# A minibinder for a PepSY domain-containing protein

The target was a PepSY domain-containing protein from *Bradyrhizobium*.

Target sequence: MWLLAAALLALPFAAPARAITSSAAAALTPQDGDSALDVHAVRRELDSFQAAQISLRKAMAIAEALHTGSITADISFDGATEPAVYRVKTMQQNRIWRHAIDAATGEVVGGEAASPLASLDAEDRDNLAVLRALRHRLADAVRVAEHTTSGKAISGGLTRERGKLNFVIVVLAGSDLKEVILEPPGPRRR

Starting binder sequence: MLEKIKKFLEERGKSEFAKKVEKFLEEVKNAVKDEKFKERLLSELAGYIYSNVELLFSQPHTEEEIDDHLEPILGKAQRYADFQIN

All structures and binding effects here were model predictions, and experiments might show otherwise.

## Round 1: p.Lys76Arg

The p.Lys76Arg variant showed greatly reduced predicted binding relative to the starting design, which remained the baseline. In binder helix 4, Lys76 had rested against target Phe13 and formed salt bridges with target Glu161 and Glu183. With arginine, the binder could not be placed reliably. Since the positive charge was preserved, the site probably depended on the size or geometry of the charged group.

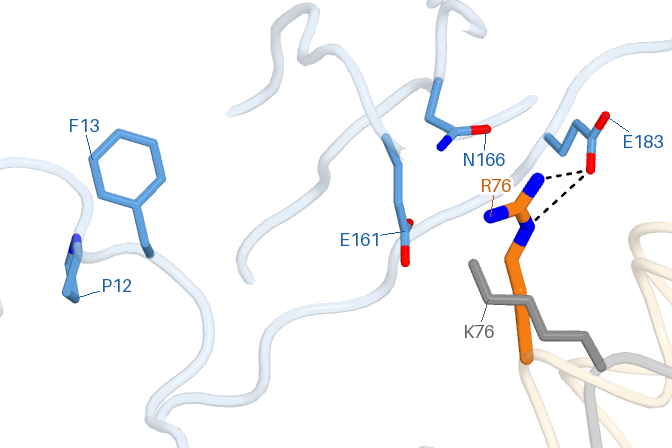
The p.Lys76Arg change, with the old side chain in gray, the new one in orange, and target residues including Phe13, Glu161 and Glu183 in blue. These views use one predicted model apiece and draw its polar contacts as dashes; the description keeps to bonds found in a majority of the models.

## Round 2: p.Leu55Tyr

In this binder, p.Leu55Tyr sharply reduced predicted binding and was discarded. Leu55, in helix 3, had nestled among target His136, Asp140, Val144, Leu182 and Pro184. Tyrosine also reached target Ala141, Phe167 and Glu183, but its backbone no longer hydrogen-bonded to His136, and binder Gln59 and His61 stopped packing against target Arg135. Placing a hydroxyl group in this largely nonpolar pocket may have cost more than the extra packing returned.

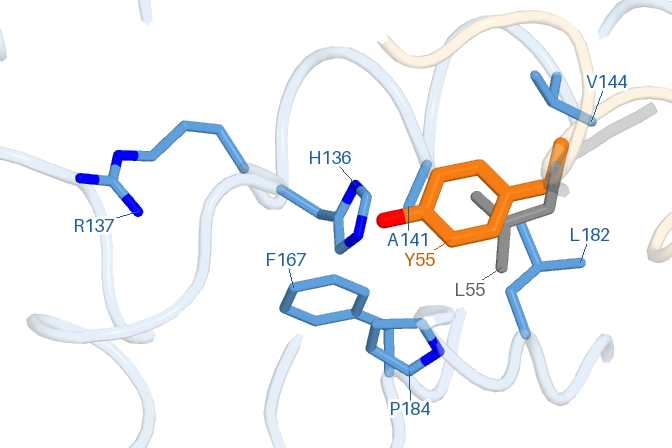
The p.Leu55Tyr change among target His136, Val144, Phe167 and Leu182.

## Round 3: p.Leu55His

With p.Leu55His, predicted binding fell steeply, so the baseline kept leucine. No dependable model of the complex emerged. Histidine's ring nitrogens need hydrogen-bond partners when buried, and target side chains such as Val144 and Leu182, which had surrounded leucine, offered none. That mismatch was a plausible cause.

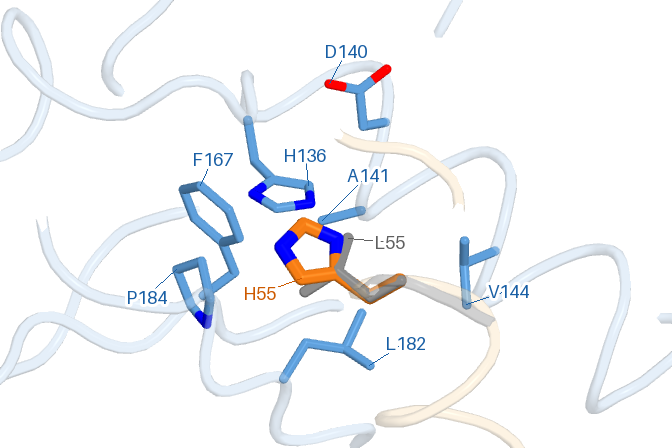
The p.Leu55His variant superimposed on the baseline pose, near target His136, Val144 and Leu182.

## Round 4: p.Leu55Phe

The p.Leu55Phe variant showed improved predicted binding and became the baseline. Phenylalanine retained leucine's contacts, including the backbone hydrogen bond to target His136, and extended to target Ala141, Phe167 and Glu183. Binder Gln59 also settled against target Asp140.

A larger nonpolar ring seemed to fill the pocket more completely. Tyrosine had touched the same residues with the opposite outcome, which pointed to its hydroxyl, through polarity or added length, as the liability.

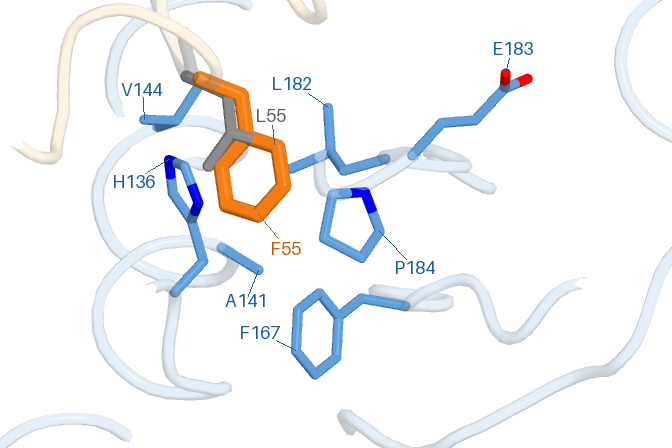
The p.Leu55Phe change among target Ala141, Val144, Phe167 and Leu182.

## Round 5: p.Asp82Ile

In this binder, p.Asp82Ile greatly weakened modelled binding and was dropped. Neither aspartate nor isoleucine at this helix 4 position touched the target consistently, so contacts did not explain the loss. A hydrophobic, β-branched residue might have disturbed the binder's own helix or surface.

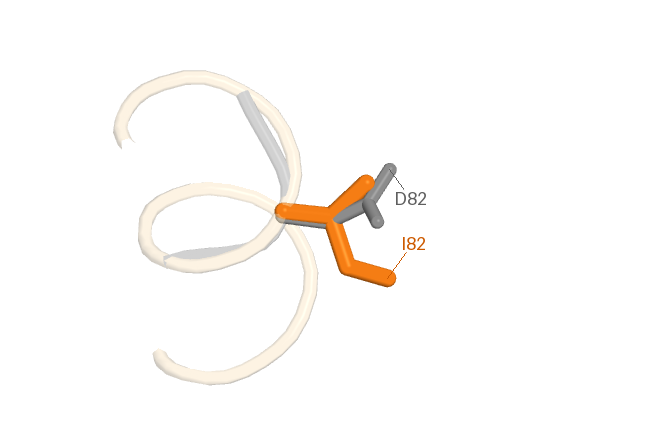
The p.Asp82Ile change, with the old binder overlaid on the new pose and no target residue near enough to draw.

## Round 6: p.Glu65Asp

With p.Glu65Asp, predicted binding went down, and the baseline stood. Glu65, in helix 4, had formed a salt bridge with target Arg135. Aspartate, shorter by one methylene group, paired with target Arg188 instead, and binder His61 lost its packing against Arg135. The two salt bridges were apparently not interchangeable, perhaps because the original also held Arg135 against the binder's loop.

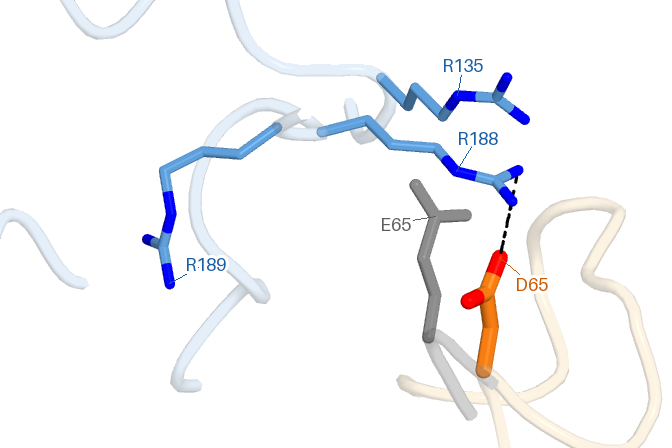
The p.Glu65Asp change beside target Arg135, Arg188 and Arg189.

## Round 7: p.Glu65Asn

The p.Glu65Asn variant showed much weaker predicted binding and was set aside. Its position on the target was uncertain. Asparagine, both shorter than glutamate and neutral, could not reproduce the salt bridge to target Arg135. Together with the milder loss for aspartate, this suggested that both charge and reach mattered.

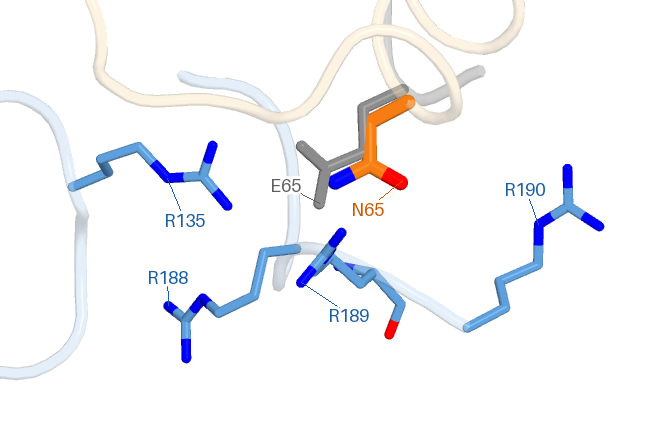
The p.Glu65Asn variant overlaid on the baseline pose, near target Arg135, Arg188, Arg189 and Arg190.

## Round 8: p.Lys76Ile

In this binder, p.Lys76Ile severely reduced computed binding, so lysine stayed. Isoleucine had no charge with which to replace the salt bridges to target Glu161 and Glu183, and no trustworthy bound arrangement was found. Since arginine had also fared badly, this acidic patch appeared to favor lysine's compact charge on a long, flexible chain.

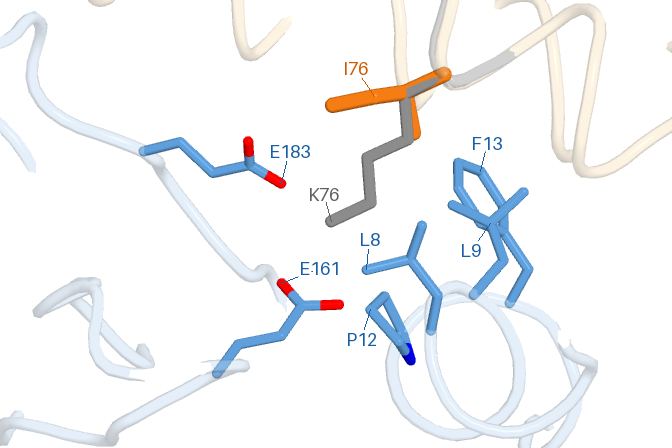
The p.Lys76Ile variant placed on the baseline pose, near target Phe13, Glu161 and Glu183.

## Round 9: p.Asp82Glu

With p.Asp82Glu, predicted binding stayed about level, and the baseline kept aspartate. Neither residue made a lasting contact with the target. The contrast with isoleucine suggested a preference for an acidic, or at least polar, side chain, with length mattering little.

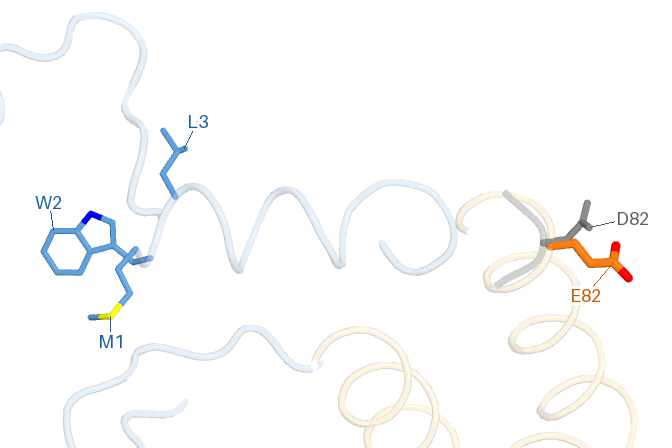
The p.Asp82Glu change with target Met1, Trp2 and Leu3.

## Round 10: p.Asn86Gly

The p.Asn86Gly variant showed essentially unchanged predicted binding and was not carried forward. The binder's C-terminal residue had no stable partner on the target before or after the change, so its side chain probably contributed little.

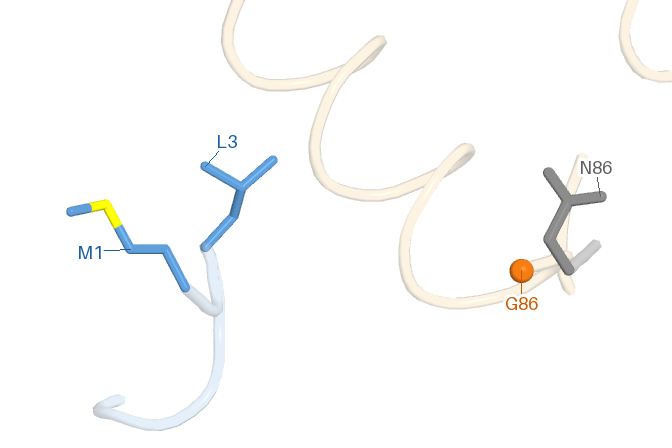
The p.Asn86Gly change with target Met1 and Leu3.

## Round 11: p.Asn52Gln

In this binder, p.Asn52Gln did not appreciably alter modelled binding, and asparagine was retained. From helix 3, both amides hydrogen-bonded to the backbone of target Ile181 and Glu183 and lay against target Leu182. Glutamine added packing with Glu183, while binder Ser51 lost its hydrogen bond to target Thr148. The gain and loss may have cancelled, with the hold on the target strand preserved.

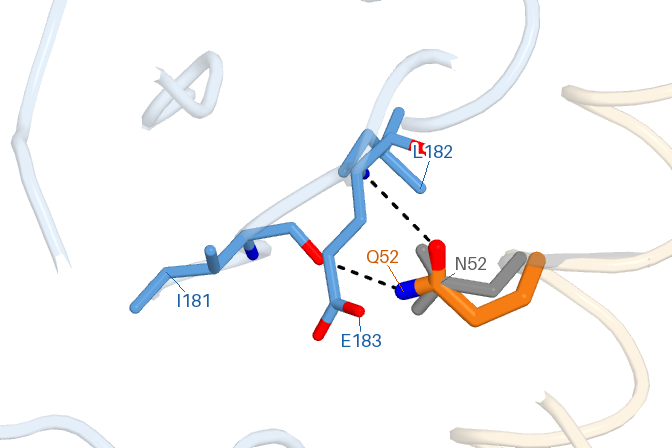
The p.Asn52Gln change alongside target Ile181, Leu182 and Glu183.

## Round 12: p.Phe55Met

With p.Phe55Met, predicted binding dropped sharply, and the change was rejected. The variant gave no convincing complex to compare with phenylalanine's fit against target Val144, Phe167 and Leu182. Hydrophobicity alone was apparently insufficient: slender, flexible methionine may have filled the pocket less well than a ring or branched leucine.

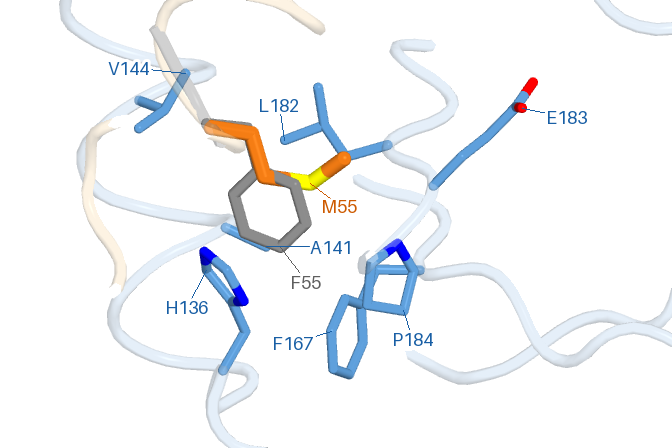
The p.Phe55Met variant superimposed on the baseline pose, among target Val144, Phe167 and Leu182.

## Round 13: p.Glu54Val

The p.Glu54Val variant showed greatly improved predicted binding, and the change joined p.Leu55Phe in the baseline. Glu54, in helix 3, had lain against target Val144, His147 and Thr148 and hydrogen-bonded to His147. Valine kept only the packing with Val144 and Thr148, while binder His61 gained a hydrogen bond to target His136.

A compact nonpolar side chain probably suited the methyl groups of this target helix better than a carboxylate, which is costly to remove from water. The design thus improved even though the changed residue gave up a hydrogen bond.

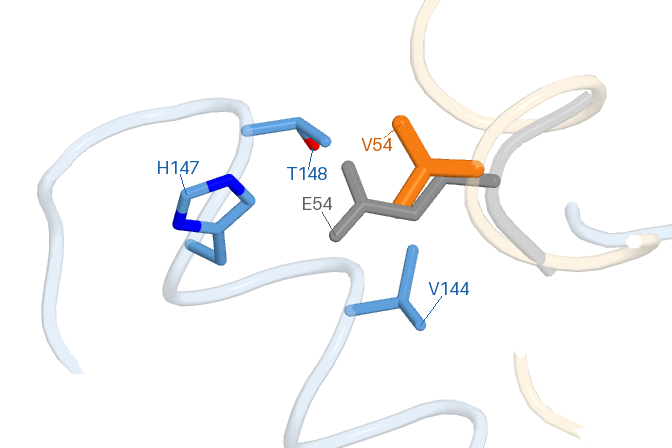
The p.Glu54Val change facing target Val144, His147 and Thr148.

## Round 14: p.Glu44Gly

In this binder, p.Glu44Gly reduced predicted binding and was not adopted. Neither residue engaged the target persistently, yet binder Gln59 lost its packing with target Asp140, and binder His61 lost its hydrogen bond to target His136. Glycine tends to destabilize helices, so it may have loosened helix 3 and shifted the loop that followed.

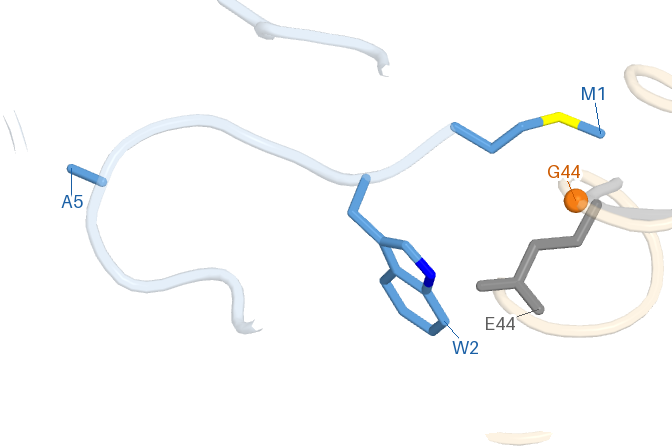
The p.Glu44Gly change with target Met1, Trp2 and Ala5.

## Round 15: p.Pro72Tyr

With p.Pro72Tyr, predicted binding went up, and the change entered the baseline. Pro72, in helix 4, had made no sustained contact with the target. Tyrosine leaned against target Lys164 and Glu183 and hydrogen-bonded to the latter, while binder His69 gained a hydrogen bond to the Glu183 backbone. The new contacts offered a likely explanation, although removing proline from a helix could also have helped.

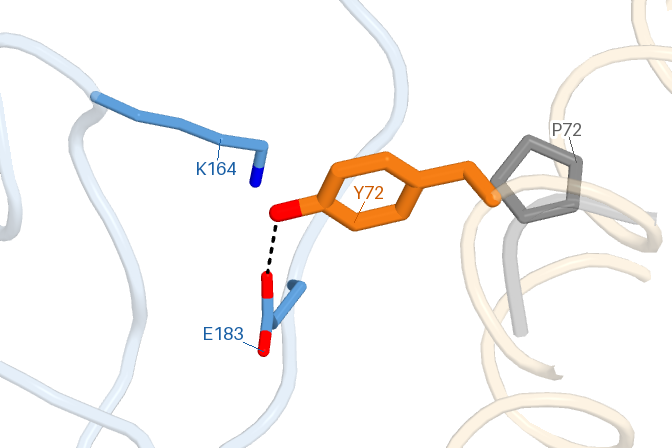
The p.Pro72Tyr change beside target Lys164 and Glu183.

## Round 16: p.Phe55Arg

The p.Phe55Arg variant showed far weaker predicted binding, leaving the baseline intact. Its binding mode could not be established. In phenylalanine's place, arginine would have brought a charge among target Val144, Phe167 and Leu182, a probable penalty consistent with the results for polar tyrosine and histidine.

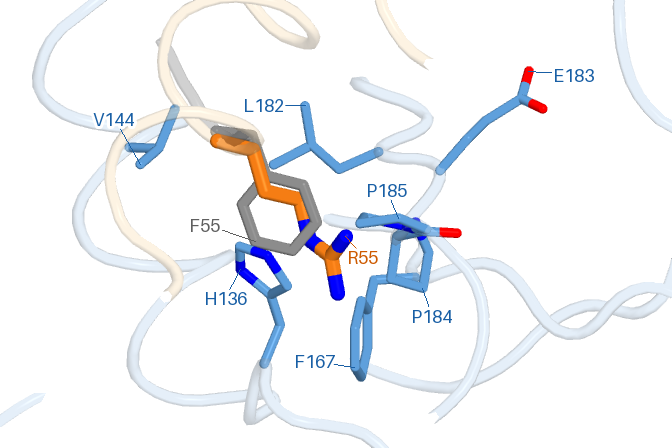
The p.Phe55Arg variant overlaid on the baseline pose, among target His136, Val144, Phe167 and Leu182.

## The resulting design

The best design combined p.Glu54Val, p.Leu55Phe and p.Pro72Tyr. It was predicted to bind far better than the starting design, and its interface was modelled with confidence.

Final binder sequence: MLEKIKKFLEERGKSEFAKKVEKFLEEVKNAVKDEKFKERLLSELAGYIYSNVVFLFSQPHTEEEIDDHLEYILGKAQRYADFQIN

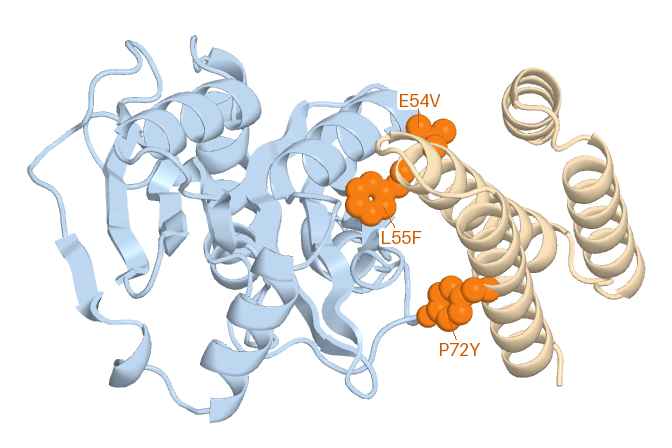
The final complex, with the target in pale blue, the binder in pale orange and the side chains that differ from the start as orange spheres.

## What the predictions favored for this target

On binder helix 3, the predictions favored a nonpolar center: phenylalanine at position 55, in the pocket lined by target Ala141, Val144, Phe167, Leu182 and Pro184, and valine at position 54, against target Val144 and Thr148. Beside them, position 52 accepted either asparagine or glutamine to hydrogen-bond to the target strand's backbone.

On helix 4, they favored specific polar partners: glutamate at position 65 for target Arg135, tyrosine at 72 for target Lys164 and Glu183, and lysine at 76 for target Glu161 and Glu183. Binder Tyr48 and Tyr80 also lay against target Phe13, and the binder loop from Gln59 to His61 met target Arg135 and His136, but these positions were never varied.

The predictions disfavored polar or charged side chains and methionine at binder position 55, a shorter or neutral residue at 65, and arginine or isoleucine at 76. Even without direct target contacts, glycine at 44 and isoleucine at 82 were best avoided.